# Interface edits in an antibody Fv against a head decoration protein

Target, the head decoration protein from Enterobacteriaceae: MSFFENYGQTFSGRRGYVRDTVVAYVSDGVKQDELVKLSAAIPADLPVGSVVDTTGTLITTAADADYVVVEFAKAGSTAIVVANPYHTILKKSGLITNGVDVNSVVEQLQALHHSFADFATVALRTT

Starting Fv: VH: QVQLQQSGPRLVRPSQTLSLTCAISGDSISKRHNVWSWIRQSPSRGLEWLGRTYYQSEWDNDYAVSVKSRITVNPDTSRNQFTLQLNSVTPEDTALYYCARLGGDRKDNQYSYWGQGTLVTVSS VL: QSALTQPASVSGSPGQSITISCTGTSSNIGSFNLVTWYQQHPDKAPKVLLYYVSRRASGVSSRFSGSKSGNTASLTISGLQAEDQADYHCSSRDFFGAWVFGGGTKLTVL

Predicted structure:
């Protein structure tokens, strides 16, 4: 894994493109994603797992957490692809919280209808 | 503060469409995290979630498998209300119908709000 | 046939503690911390008591508490009072994005 060669950097390079980094289970493959159109271009690249506010900006407090990015979004994009809380189960370990306490972020996201796996591995959807 | 007021006919004949309306005050139907649901209750089935409508980047719906082929839940943003339509009803659709906002914002300590209930009888 | 199993009835005397169970599967209660408990008096809509397993809704007495272990959630009512006589329902999310309910429990205060 070449990412270990950059130890001072996060593992986010390759993981930032892989949906399974943050998505544990999908109950509806068509509805798993929501496309969010933004009024302004995002200021920075958003890897998979990025927790952002309603403007597509990485959070600085847990109270601002709204969307969880499930598809890499390049800086300058005016749309992002995020998890549909009703058809996904997320991994706490896959969240990118911009230094905000992850447990506080999970609590906020759960209040916004997001669900998280209670165990390390979630069984594949039967349908 | 947040109140849900139901309206619609209480008697529906078999094979017709059951239509109910839920008017919302003290909140906006199009607020992103608001989820608007229909639930029914009968002696034989207890509480049964039927479906929901919600706004993310656009309006979307999810329906219970048991009624998916017959149900439509529609928002009406201009009137701040949402509707239930259940087609091709039979006497087994006789139930007490509730609308509700289920779940909530972390700042909303009530968690859910329910309408007053509408007993709908399906019979000849 | 409810997706979640509750006892049909429980009873207790004023001042006692009682517990109502709600048993599901790994596809609902076992995988999610989204258990909600409702109290329903005759001819009234359900009222939320607890959500997220153990958090009390606004105005709900601390006599009501909740927990979850494996596939089973529990509602405990301490210091039982006459007005606690009601039907109690549990609910959870399932893997298919639906909400599922228990069959309900009638609590009788003797």
């Amino acid at each position: 894994m070449s990412f270990f060669e950059n130890y001072g950097q996060t593992f986010s390079g390759r993981r930032g493109y892989v949906r399974d980094t943050v998505v544990a289970y999908v109950s509806d493959g068509v509805k798993q994603d929501e496309l969010v159109k933004l009024s302004a271009a995002i200021p920075a690249d958003l890897p998979v797992g990025s927790v952002v506010d309603t403007t597509g900006t990485l959070i600085t407090t847990a109270a601002d957490a709204d969307y969880v990015v499930v598809e890499f979004a390049k800086a300058g994009s005016t749309a992002i692809v995020v998890a549909n809380p009703y058809h996904t189960i997320l991994k706490k370990s896959g969240l990118i919280t911009n230094g905000v306490d992850v447990n506080s972020v999970v609590e906020q996201l759960q209040a916004l209808h997001h669900s998280f796996a209670d165990f390390a591995t979630v069984a594949l959807r039967t349908t | 503060q947040v109140q849900l007021q139901q309206s619609g006919p209480r008697l529906v004949r078999p094979s017709q469409t059951l239509s109910l309306t839920c008017a919302i005050s003290g909140d906006s139907i199009s607020k992103r995290h608001n989820v608007w649901s229909w639930i029914r209750q009968s002696p034989s089935r207890g509480l049964e979630w039927l479906g929901r409508t919600y706004y993310q980047s656009e309006w979307d719906n999810d329906y219970a498998v048991s009624v998916k082929s017959r149900i439509t839940v529609n928002p009406d943003t201009s009137r701040n209300q949402f509707t239930l339509q259940l087609n091709s009803v039979t006497p087994e659709d006789t139930a007490l119908y509730y609308c509700a906002r289920l779940g909530g914002d972390r700042k909303d300590n009530q968690y859910s709000y329910w309408g007053q209930g509408t007993l709908v009888t399906v019979s000849s | 046939q409810s997706a979640l199993t509750q006892p049909a009835s429980v009873s207790g005397s004023p001042g006692q503690s009682i517990t109502i169970s709600c048993t599901g599967t790994s596809s609902n209660i076992g995988s999610f911390n989204l258990v909600t408990w409702y109290q329903q008096h005759p001819d009234k809509a359900p009222k939320v008591l607890l959500y997220y397993v153990s958090r009390r809704a606004s105005g709900v007495s601390s006599r009501f508490s909740g927990s979850k272990s494996g596939n089973t959630a529990s509602l405990t009512i301490s210091g039982l009072q006459a007005e606690d006589q009601a039907d109690y329902h549990c609910s959870s999310r399932d893997f298919f994005g639906a909400w599922v309910f228990g069959g309900g429990t009638k609590l009788t205060v003797l």

Residues are numbered sequentially along each chain. Binder residues are labelled VH or VL, and unlabelled residues belong to the target. All structures and binding outcomes here were computed by a model, and none was measured.

The site combined an acidic patch at D64 and D66, a helix spanning E107 to L112, loops carrying Y86 and H113, and a strand around E34. In the starting model, VH CDR1 met D66 and Y67, VH CDR2 reached E34 and Y86, and VH CDR3 lay along the helix. VL CDR3 bonded to the backbone around Y86. Each round edited the best design so far and was compared with it.

## The Y86 loop and the helix

In round 1, VH G104Q/VL R93I caused a large predicted loss. VL R93 had hydrogen-bonded to S115 and the backbone of P85, Y86 and T88, which an isoleucine side chain cannot do. VH G104 had sat near A111 and H113, where glutamine may have lacked room. The variant could not be placed reliably on the target, so both explanations remained inferences.

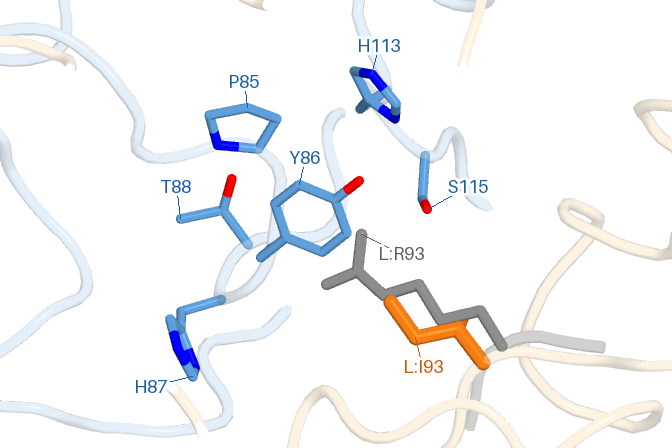
VL R93I near P85, Y86, T88 and S115, with the old side chain gray, the new one orange and target residues blue. Only one of the repeated predictions is pictured each time, with dashes for its possible hydrogen bonds; the description keeps to bonds found in a majority of the models.

Round 2, VH N61R/R106Q, left predicted binding essentially unchanged and was not kept. VH 61 bonded to K31 through its backbone with either side chain. VH Q106 gave up the arginine's salt bridge to E107 and its contact with A111 but stayed against Q108, suggesting that this salt bridge was dispensable.

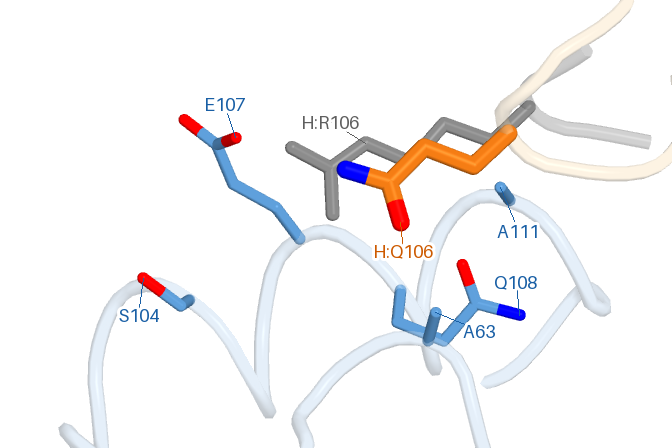
VH R106Q beside E107, Q108 and A111.

## The Y67 patch and VL CDR1

Round 3 tested VH R32Y alone, and the result was a predicted loss. Arginine had formed a salt bridge with D66 and a hydrogen bond with Y67, whereas tyrosine only grazed Y67. VH R106 also shifted from E107 to D66. The ring apparently offered little in exchange for the polar contacts it removed.

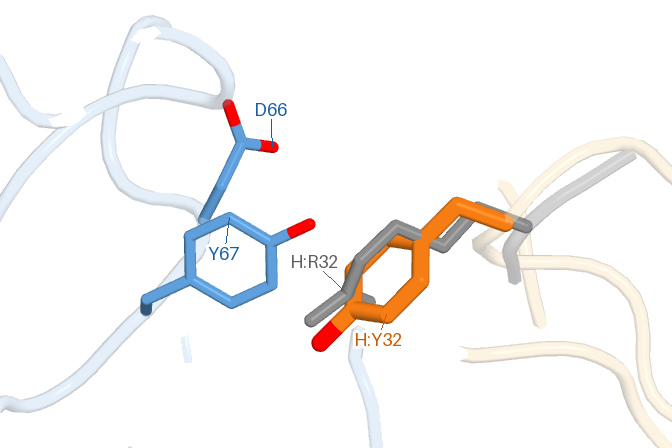
VH R32Y beside D66 and Y67.

VH R32V/VL F32N brought a predicted gain in round 4 and became the best design so far. Valine also gave up the arginine's bonds and scarcely reached Y67, while VL N32 kept contact with S115 but not I89. Elsewhere, the backbones of VH L102 and VH G104 gained hydrogen bonds to H113 and A111, respectively. The smaller residues may have let VH CDR3 settle against the helix, but neither edit could be credited separately.

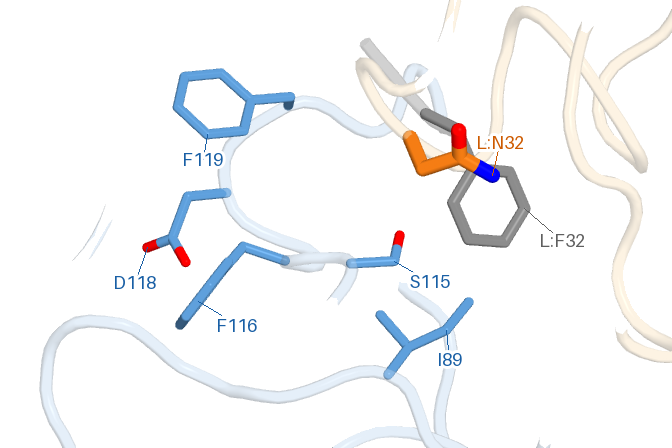
VL F32N near I89, S115 and F119.

In round 5, VH V32F/R52W gave a predicted loss. Phenylalanine covered T54, D66 and Y67, more than valine had, but neighbouring VH H33 lost contact with Y67. Tryptophan at VH 52 rested against Y86, as arginine had. The contacts did not clearly explain the loss, although it was consistent with the earlier result for a ring at VH 32.

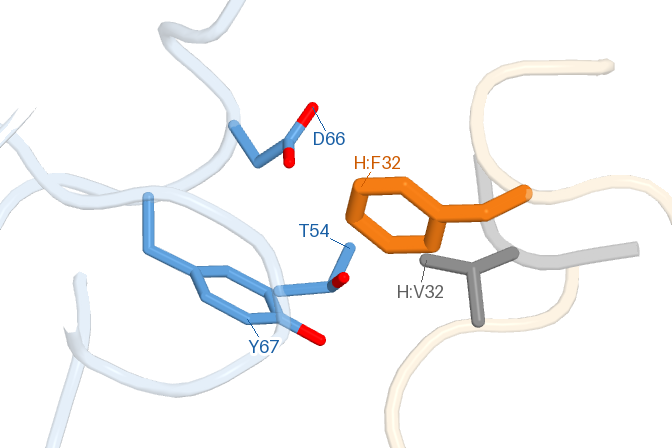
VH V32F beside T54, D66 and Y67.

Round 6 paired VH Y54I with VL S31Y, at a large predicted loss. Isoleucine still touched Y86 but lacked the hydroxyl needed to keep the hydrogen bond to N84. VL Y31 leaned on I89, which serine had only brushed, and both VH G104 and VL Y52 lost their bonds to the A111 backbone. These polar losses probably outweighed the added packing.

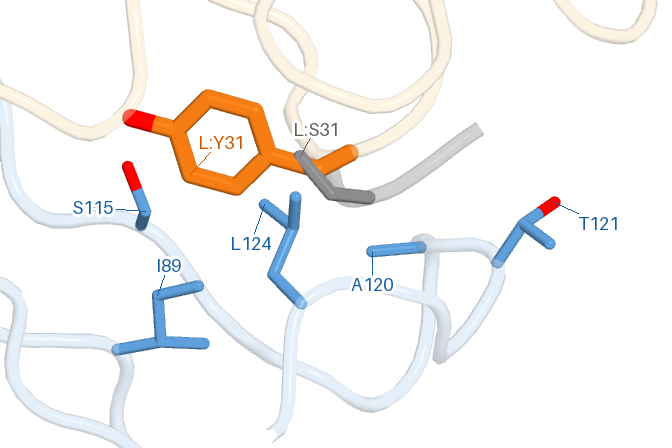
VL S31Y near I89, A120 and L124.

## VH CDR3, the acidic patch and H113

The single edit VH R106K produced a predicted gain in round 7 and was carried forward. In the best design so far, the arginine had already turned toward the acidic patch, pairing with D66 and bonding to the backbone of A63 and A65. Lysine preserved these interactions and lay against L112 instead of A63, D64 and Q108. Its compact charged tip may have fitted among the backbone oxygens better than arginine's broad one.

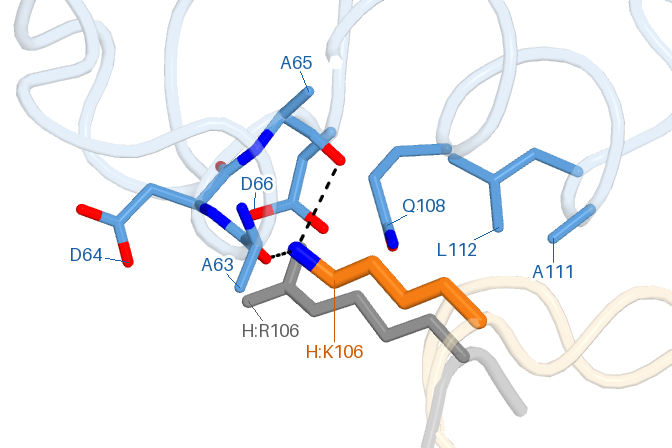
VH R106K among A63, A65, D66 and L112.

With VH V32W/G103H, round 8 showed a large predicted loss. Tryptophan touched Y67, as valine by now did, and histidine added a hydrogen bond to H113, which glycine had hardly contacted. However, VH H33 lost its hold on D66 and Y67. Bulk at either edited position could have displaced VH CDR1.

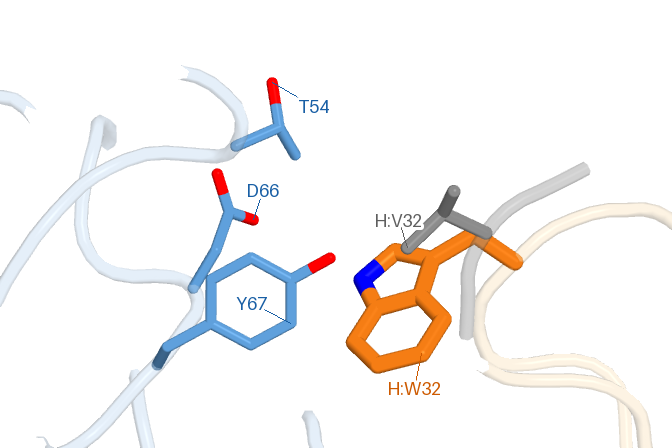
VH V32W near T54, D66 and Y67.

Round 9 introduced VH V35I/L102E, also a large predicted loss. VH 35 still met Y86, and the VH 102 backbone still bonded to H113. Nearby, VH Y54 came away from Y86 and VH G104 lost its bond to A111. An extra methyl group or a poorly accommodated charge may have disturbed the loops, but the direct contacts did not account for the result.

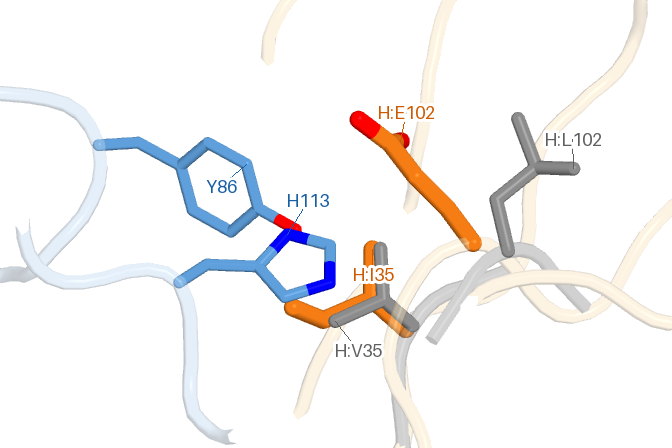
VH V35I/L102E with Y86 and H113.

## The F119 edge and the helix end

In round 10, VL S26N/N33Q led to a predicted loss. VL 26 no longer touched V122, and VL 33 exchanged contact with F119 for a hydrogen bond to D118. Bonds from VL G30 and VL N71 to T121 also disappeared, suggesting that the longer side chains had loosened this edge.

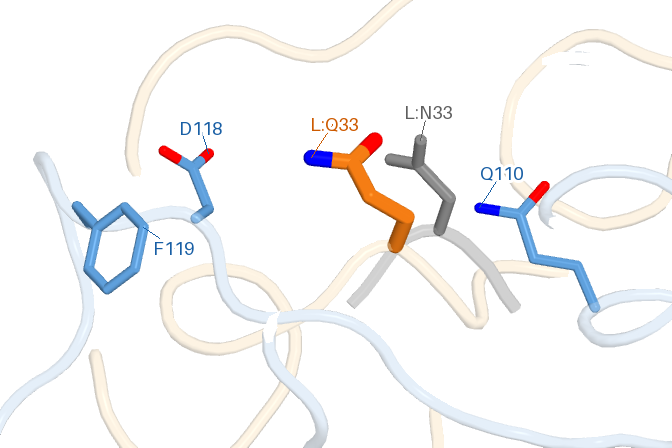
VL N33Q near Q110, D118 and F119.

VH G104W/VL N33I, in round 11, incurred a large predicted loss. Tryptophan pressed against A111 but lost the backbone hydrogen bonds that glycine had made to A111 and H113. VH K106 also lost its bonds to A63, A65 and D66. VL I33 kept contact with F119 and added Q110, so crowding of VH CDR3 seemed the likelier cause, though the edits were not separated.

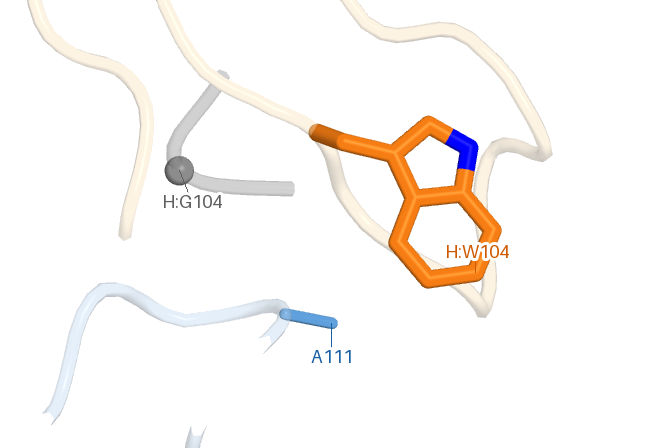
VH G104W beside A111, with the old binder laid onto the new pose.

## The E34 strand and the acidic patch

Round 12 combined VH Q56H with VL G97S for a predicted gain, and both edits were kept. Glutamine had simply rested against E34, whereas histidine hydrogen-bonded to it and also reached Y67 and P85. VL 97 went from marginal contact with Y86 to no persistent contact, and VH N109 gained a bond to the A111 backbone. A polar ring plausibly suited this mix of acidic and nonpolar neighbours, although an indirect contribution from the serine remained possible.

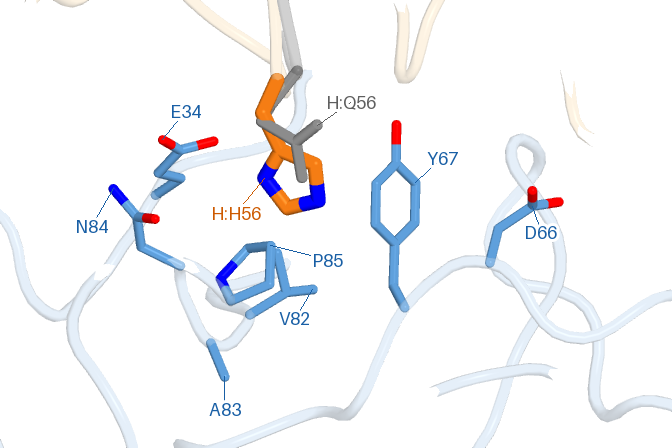
VH Q56H among E34, Y67 and P85.

For VH K106V/VL G30D in round 13, the outcome was a large predicted loss. Short, uncharged valine touched Q108 but could not replace lysine's salt bridge to D66 or its backbone bonds, now to A63 and D64. VL D30 made no lasting contact where glycine had skimmed F119. New salt bridges from VH D60 to K31 and VL R55 to E107 evidently did not compensate.

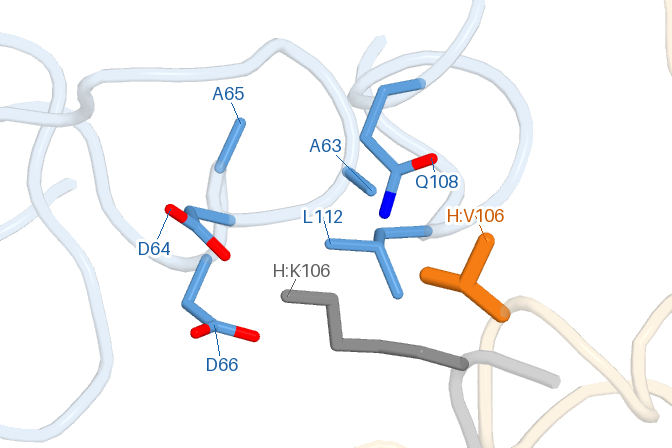
VH K106V near A63, D64, D66 and Q108.

Round 14 restored two starting residues with VH H56Q/K106R and gave a large predicted loss. Glutamine lost the hydrogen bond to E34 and the contacts with Y67 and P85. Arginine kept the polar interactions at the acidic patch but no longer touched L112. VL S97 was still present, so the result supported VH H56, VH K106 or both as contributors to the earlier gains.

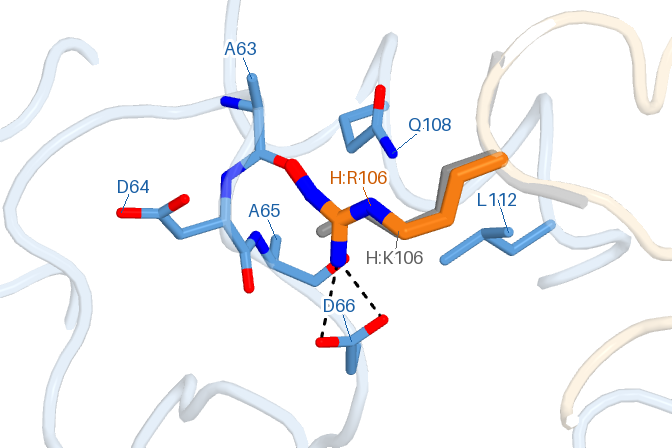
VH K106R near A63, D64, D66 and L112.

## The whole interface

The best design overall came from round 12. It carried VH R32V/Q56H/R106K and VL F32N/G97S and represented a large predicted gain over the start.

Final Fv: VH: QVQLQQSGPRLVRPSQTLSLTCAISGDSISKVHNVWSWIRQSPSRGLEWLGRTYYHSEWDNDYAVSVKSRITVNPDTSRNQFTLQLNSVTPEDTALYYCARLGGDKKDNQYSYWGQGTLVTVSS VL: QSALTQPASVSGSPGQSITISCTGTSSNIGSNNLVTWYQQHPDKAPKVLLYYVSRRASGVSSRFSGSKSGNTASLTISGLQAEDQADYHCSSRDFFSAWVFGGGTKLTVL

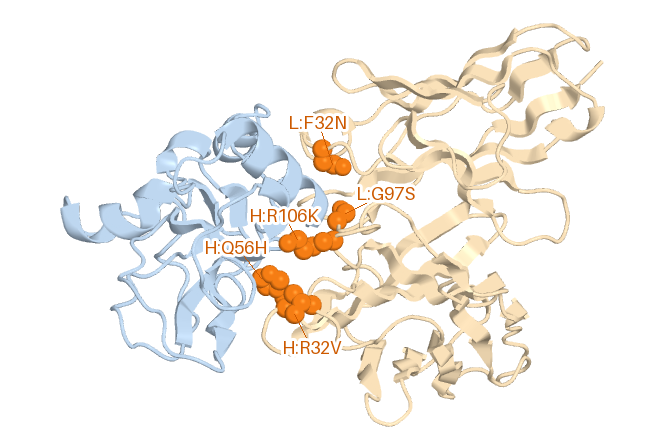
The final complex, with the target pale blue, the binder pale orange and side chains that differ from the start as orange spheres.

The predictions favored a slender positive side chain at VH 106, where lysine engaged D66, the adjacent backbone and L112. This was the only gain isolated by a single edit. Paired edits supported a polar ring at VH 56 facing E34, a small nonpolar residue at VH 32 beside Y67, and a small polar one at VL 32.

Retained residues carried much of the remaining modelled interface. VH H33 bonded to D66, VH Y54 to N84, and VH D62 to K31 and H87. VL R93 donated hydrogen bonds around P85, H113 and S115, while aromatic VL F95 covered Y25 and I89.

The predictions disfavored aromatic residues at VH 32. With the caveat that these edits came in pairs, they also disfavored replacing the glycines at VH 103 and 104, placing an acid at VH 102, lengthening VL 26 and 33, and putting aliphatic residues at VH 54, VH 106 or VL 93. Added bulk generally fared poorly when it cost existing hydrogen bonds.